# A nanobody against a MazG domain

The target is a MazG nucleotide pyrophosphohydrolase domain-containing protein from Eubacteriales.

Target sequence: MEIRELVQKAHTNAREKGFWQDYDRALDLQNENNAIATRLMLIVSELSEALEALRKDDLDNFQEELADTAIRLADLSGGLGIDLEIEIIKKMEKNQNRPYKHGKQF

Starting nanobody, numbered sequentially like the target: EVQLVESGGGLVQPGGSLRLSCAASDYKFNLYRMGWYRQAPGKGREFVAAILYDGYARYADSVKGRFTISRDNSKNTVYLQMNSLRAEDTAVYYCAAAYIGSGDFDYWGQGTQVTVSS

Predicted starting complex, target first:
Amino acid sequence: MEIRELVQKAHTNAREKGFWQDYDRALDLQNENNAIATRLMLIVSELSEALEALRKDDLDNFQEELADTAIRLADLSGGLGIDLEIEIIKKMEKNQNRPYKHGKQF
Amino acid sequence: EVQLVESGGGLVQPGGSLRLSCAASDYKFNLYRMGWYRQAPGKGREFVAAILYDGYARYADSVKGRFTISRDNSKNTVYLQMNSLRAEDTAVYYCAAAYIGSGDFDYWGQGTQVTVSS
Repeated sequence: MEIRELVQKAHTNAREKGFWQDYDRALDLQNENNAIATRLMLIVSELSEALEALRKDDLDNFQEELADTAIRLADLSGGLGIDLEIEIIKKMEKNQNRPYKHGKQF
Repeated sequence: EVQLVESGGGLVQPGGSLRLSCAASDYKFNLYRMGWYRQAPGKGREFVAAILYDGYARYADSVKGRFTISRDNSKNTVYLQMNSLRAEDTAVYYCAAAYIGSGDFDYWGQGTQVTVSS
């Protein structure tokens, strides 16, 4: 599955299941930043669940939470009109040209 | 800062059609919500339609079923197809843009006149 296809499928499903209705209301209330921030925090929530799965040695759930994280990121990208595949390609090319550890300890 | 230039306005008979275009000057056009507002003489500015980043469209009740907003991100352009025009649609139509995360439409075109008259 290409990243563009993932983005399209994830976002189309989220729209069809009504997961963007709160975003539409946030626009009416001129509060779009809160709707975006909520989605960012839900992505963080999936990562937190992945961490807890690892702490419990629940490796099946760990893998599932990583998939949930990717799907939420793809959905957000699609809803905001971001071509995530192109952005990833650009960033990967830029990273290949960085100095060793890009001047950082980690 | 995005600049917006409307075109396509004119004089049309009731029941007729017009297509408005709005060209935007920012390569990050995909990160803008775009909209159309209109203002008749002596009245306040009225919401007509908006289109989100993903192509999802919203309309004022007065134009639902008659007007269609669309966007072409490859051309940095938003369109308003206006069908079944009525005298009440006579106004100056303004293109508007809001960058992602902005609370309001911050950027406006100069407007294009639409006149519906028998």

Every structure and every change in binding described here is computed rather than measured.

## The CDR loops and the target's charged residues

For R33Y, Y56V and Y99F together, predicted binding to the target is much lower. In the baseline, the best design so far, binder Arg33 forms a salt bridge with target Glu32 and rests against Leu27. Binder Tyr56 lies against target Arg15 and Asp24, while Tyr99 only grazes Glu32. The variant has no reliable pose. Losing the salt bridge may matter, but the swaps cannot be judged separately.

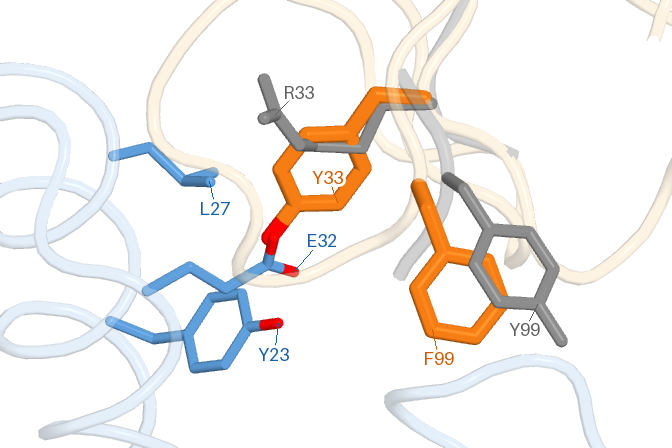
R33Y and Y99F, overlaid on the baseline pose near target Tyr23, Leu27 and Glu32, with old side chains gray, new ones orange and target residues blue. Each close-up shows one of several predicted models, with close polar atoms joined by dashes; a bond that most other predictions lack is treated as absent in the text.

Variant D54R has lower predicted affinity than the baseline. In CDR2, Asp54 hydrogen-bonds to target His11 and forms a salt bridge with Arg15. The new pose is uncertain, but arginine would put like charges together, a plausible cause.

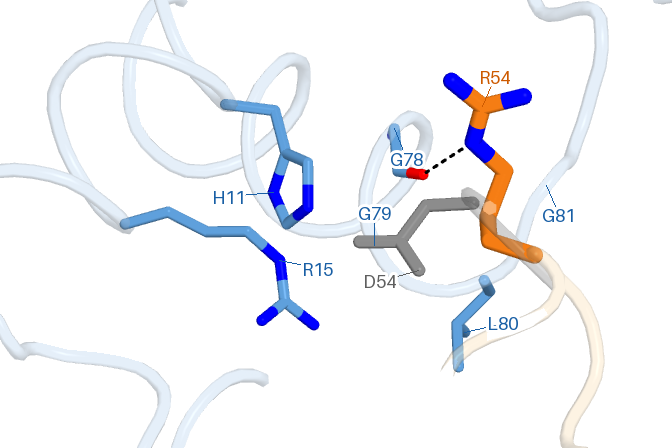
D54R with target His11, Arg15 and Gly79.

Given R58F, modelled binding drops sharply. Binder Arg58, also in CDR2, pairs with target Asp28. Phenylalanine cannot keep that salt bridge, which may be important in this pose, although the variant cannot be placed well enough to check.

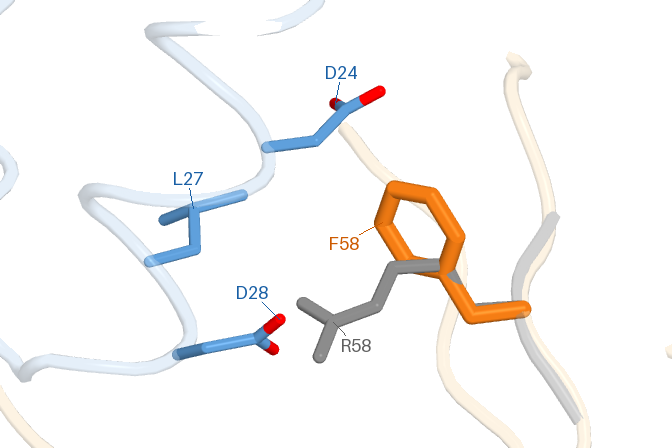
R58F overlaid on the baseline pose near target Asp24, Leu27 and Asp28.

## CDR3 and neighbouring loops

Should the binder carry A98K, its affinity is expected to fall steeply. Ala98 in CDR3 has no consistent contact with the target, and no dependable pose emerges with lysine, so contacts do not explain the result.

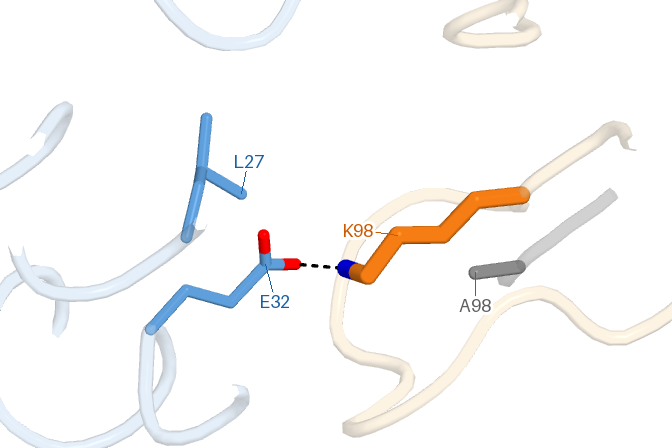
A98K with target Leu27 and Glu32.

The I100V mutant should bind less avidly than the baseline, by prediction. Binder Ile100 nestles against target Ile36 and Leu80, a hydrophobic patch. Valine is one carbon smaller and probably fills the site less well, though its placement is unresolved.

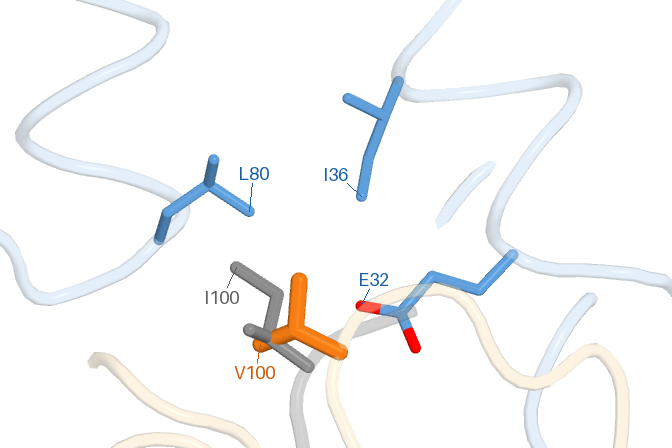
I100V with target Glu32, Ile36 and Leu80.

For G103M, computed binding is far lower. Binder Gly103 only brushes target Gln30, and the variant has no clear pose. Glycine permits backbone angles that other residues resist, so the cost may lie in the shape of CDR3.

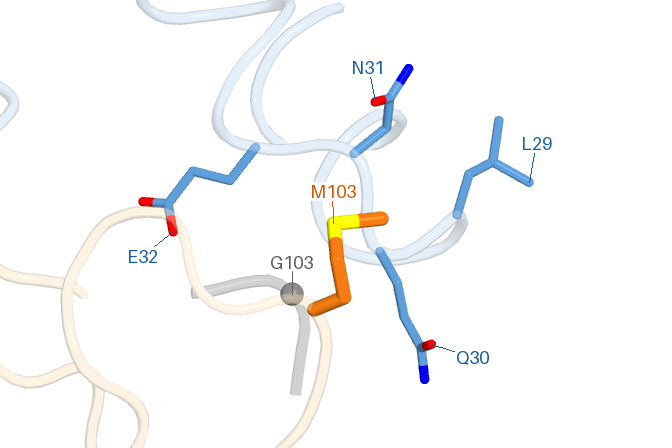
G103M overlaid on the baseline pose near target Leu29, Gln30 and Glu32.

Variant G101E has much lower predicted affinity. The backbone of binder Gly101 hydrogen-bonds to target Glu32 and Asn33. The new contacts are unknown, but such a close approach may leave little room for a side chain, especially an acidic one beside Glu32.

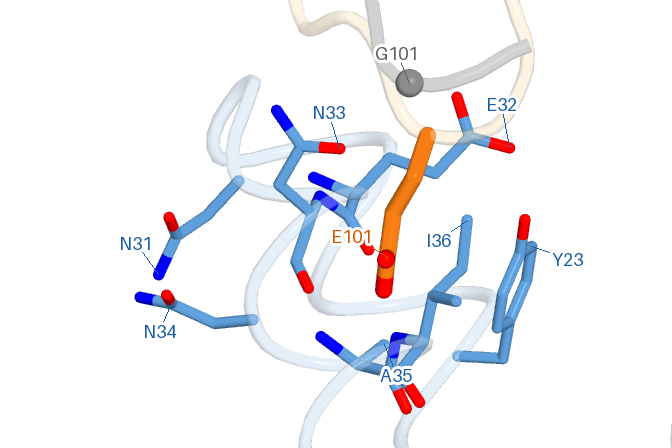
G101E overlaid on the baseline pose near target Glu32, Asn33 and Ile36.

With Y56D, predicted binding drops a long way, and no trustworthy pose remains. The swap removes the CDR2 ring that lies against target Arg15 and Asp24. Aspartate could in principle pair with Arg15, but repulsion from Asp24 may outweigh that.

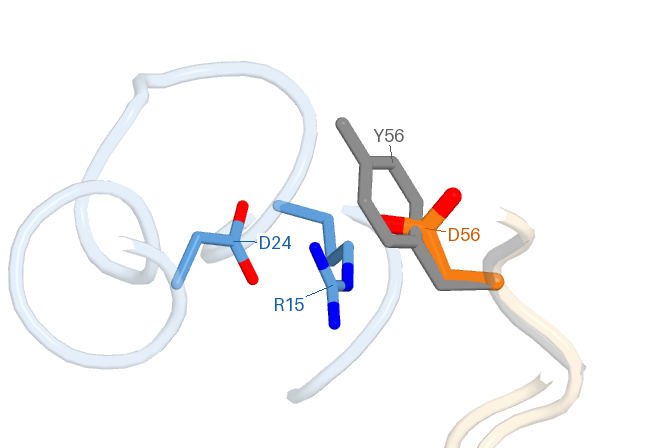
Y56D overlaid on the baseline pose near target Arg15 and Asp24.

If the binder carries R33I, Y99K and I100F, its predicted affinity falls heavily. This step removes the salt bridge to target Glu32, adds a charge at a marginal contact, and substitutes a bulky ring for the isoleucine that meets target Ile36 and Leu80. The pose is uncertain, and any of these could contribute.

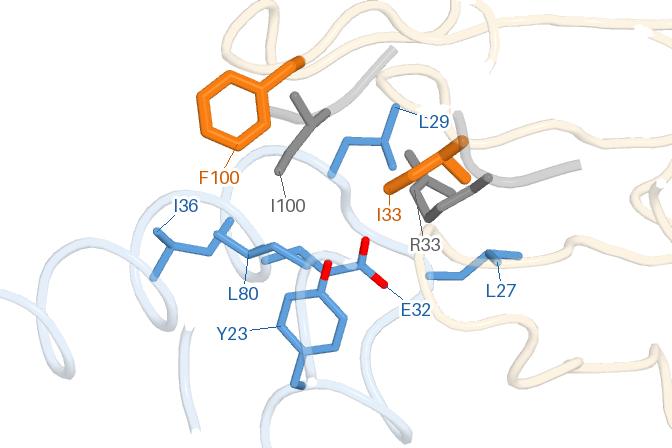
I100F and R33I with target Leu27, Glu32, Ile36 and Leu80.

The mutant combining Y56V, G101S and G103L is expected to bind far less avidly. It gives up the tyrosine beside target Arg15 and Asp24, along with the CDR3 glycines near target Gln30, Glu32 and Asn33. No convincing pose emerges. A less accommodating loop would fit the earlier glycine swaps, but no single cause is isolated.

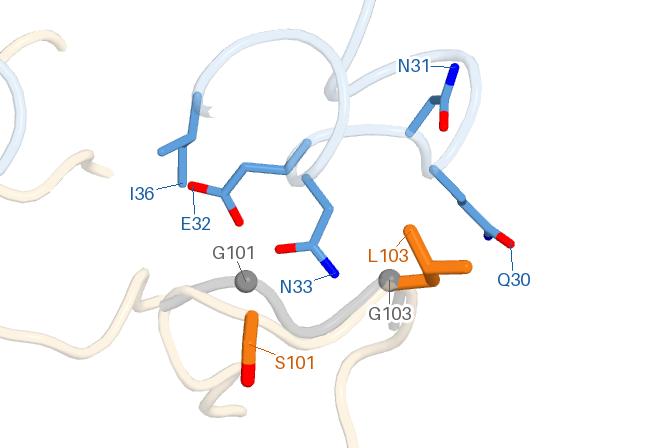
G103L and G101S overlaid on the baseline pose near target Gln30, Glu32 and Asn33.

## CDR2 and the surface around target Glu32

For Y53L, D54N and S102N together, predicted binding is much higher, and this variant becomes the baseline. The pose shifts. Binder Tyr53 had lain against target Tyr23, Glu32 and Leu80, with a hydrogen bond to Glu32. Leu53 now leans on Glu32 and bonds to it through its own backbone.

At binder position 54, the contacts with target His11, Arg15 and Gly79 disappear. Asn54 instead hydrogen-bonds to the target backbone at Tyr23, Asp24 and Ala26, and its own backbone bonds to Glu32. A neutral amide can both donate and accept hydrogen bonds, which plausibly suits this acidic stretch. In CDR3, where Ser102 only skimmed target Glu32, the backbone of Asn102 bonds to target Asn33.

Elsewhere, binder Arg33 moves from target Leu27 to Leu29, and binder Leu31 meets target Ile82. Binder Tyr56 leaves target Arg15, and Arg58 loses its salt bridge to Asp28. The credit belongs to the three swaps as a set.

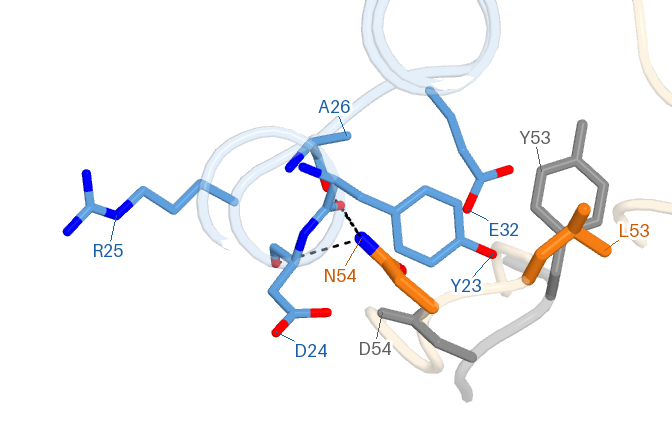
D54N and Y53L, with the old binder overlaid on the new pose, near target Tyr23, Asp24, Ala26 and Glu32.

Variant L53W has far lower predicted affinity than this new baseline. Binder Leu53 sits directly against target Glu32, and tryptophan yields no reliable pose. Its large ring may prevent the close approach that the backbone hydrogen bond requires.

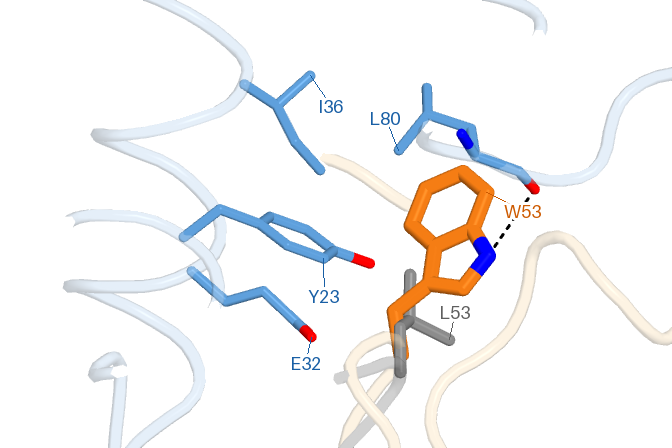
L53W with target Tyr23, Glu32, Ile36 and Leu80.

Given Y56N, modelled binding rises, and the swap is carried forward. In the shifted pose, binder Tyr56 simply rests on target Leu27. Asn56 keeps that contact and adds hydrogen bonds to the target backbone at Asp24 and Ala26. These apparently outweigh the loss of binder Asn54's bond to Asp24 and Leu31's contact with Ile82. Binder Arg58 also settles against target Leu27. Unlike aspartate, asparagine can donate to backbone carbonyls, though Y56D was tested on the earlier baseline.

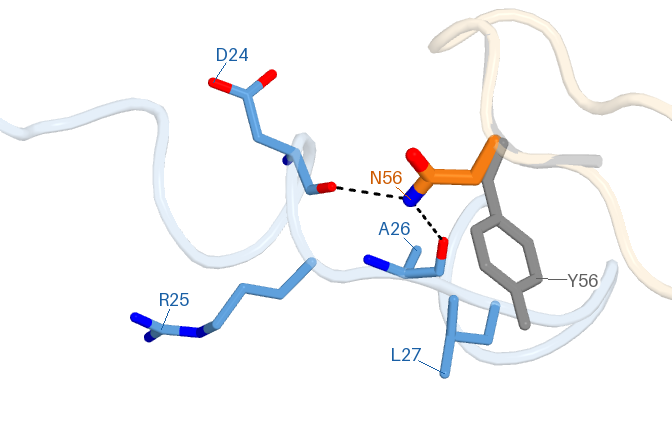
Y56N with target Asp24, Ala26 and Leu27.

## Contacts with the target's hydrophobic side chains

Should the binder carry I100D, its affinity is predicted to fall sharply. Ile100 still covers target Ile36 and Leu80, whereas Asp100 makes no lasting contact. Binder Arg33 and Ala98 also lose contacts around target Leu29 and Glu32, although binder Leu31 regains Ile82. A short, charged side chain seems poorly matched to this nonpolar patch. Together with I100V, this suggests that both size and hydrophobicity count.

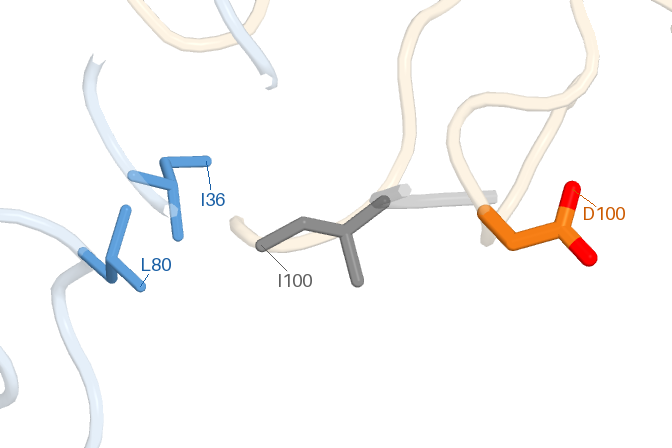
I100D with target Ile36 and Leu80.

The L52T mutant should bind much less avidly, according to the prediction. In CDR2, Leu52 spans target Leu27, Asp28 and Glu32, while the shorter threonine misses Asp28. Binder Asn54 also loses its hydrogen bonds to target Tyr23, Ala26 and Glu32, and a restored contact between binder Leu31 and target Ile82 does not compensate. Leu52 probably helps hold the loop in position for those bonds.

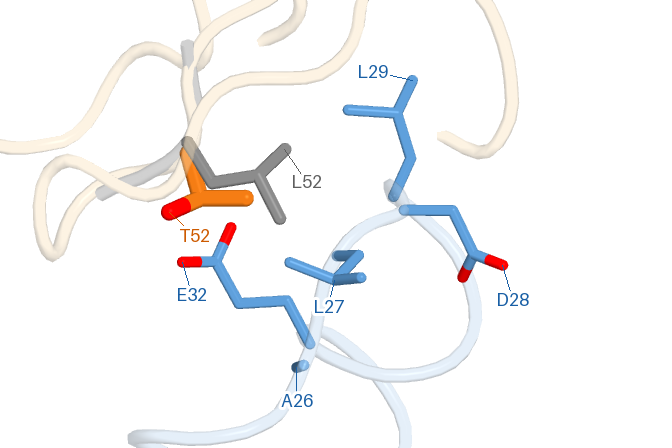
L52T with target Leu27, Asp28 and Glu32.

For R58P, computed binding is higher, and the variant becomes the baseline. Binder Arg58 lay against target Leu27, which proline scarcely reaches, and binder Leu52 loses its contact with target Glu32. The contacts do not explain the gain, though proline may help by restricting the backbone. Note the context: R58F removed a salt bridge to target Asp28, but here that bridge is already gone.

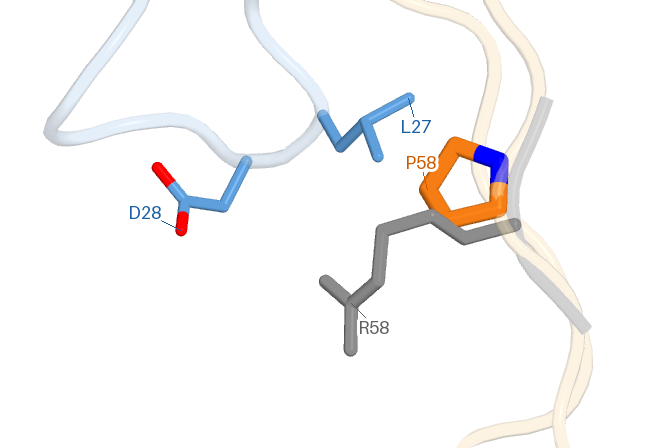
R58P with target Leu27 and Asp28.

## CDR3 at target Asn33

Variant N102E has about the same predicted affinity as the baseline, and the swap is not kept. Both binder residues hydrogen-bond to target Asn33 through their backbone, which probably explains why the side chain matters little.

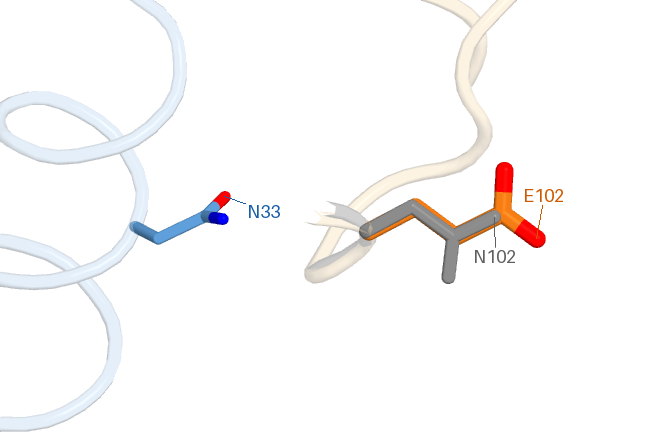
N102E with target Asn33.

## The whole interface

The best design overall carries Y53L, D54N, Y56N, R58P and S102N. It is predicted to bind far better than the starting nanobody, and its modelled interface is well defined.

Final sequence: EVQLVESGGGLVQPGGSLRLSCAASDYKFNLYRMGWYRQAPGKGREFVAAILLNGNAPYADSVKGRFTISRDNSKNTVYLQMNSLRAEDTAVYYCAAAYIGNGDFDYWGQGTQVTVSS

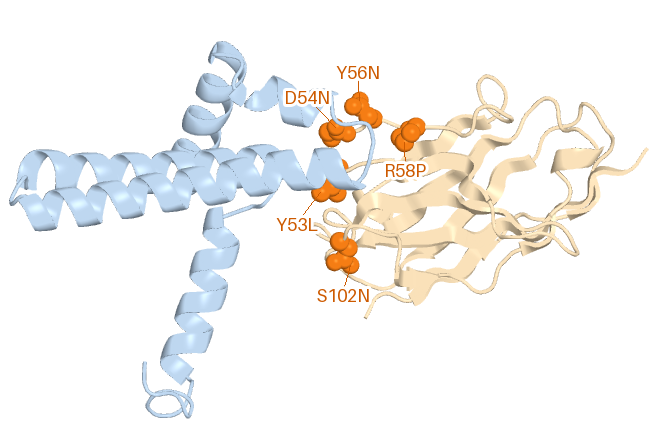
The final complex, with the target pale blue, the binder pale orange and side chains that differ from the start as orange spheres.

The predictions favor neutral amides at binder positions 54 and 56, where they hydrogen-bond to the target backbone at Tyr23, Asp24 and Ala26. Leucines at binder positions 52 and 53 support this arrangement, the first against target Leu27 and Asp28 and the second against Glu32. Proline is preferred to arginine at 58 in this pose.

In CDR3, the predictions favor isoleucine at 100 for target Ile36 and Leu80, and glycines at 101 and 103. The backbone at binder positions 101 and 102 bonds to target Asn33, and 102 accepts either asparagine or glutamate. Binder Ala98 and Phe105 meet target Leu29. Binder Arg33 supplies the salt bridge to target Glu32, although it was never swapped alone.

On the same computed evidence, avoid a smaller or charged residue at binder position 100, threonine at 52 and tryptophan at 53. Lysine at 98, arginine at 54, aspartate at 56, phenylalanine at 58 and replacements for the two glycines are also disfavored, though these were tested only on the starting design.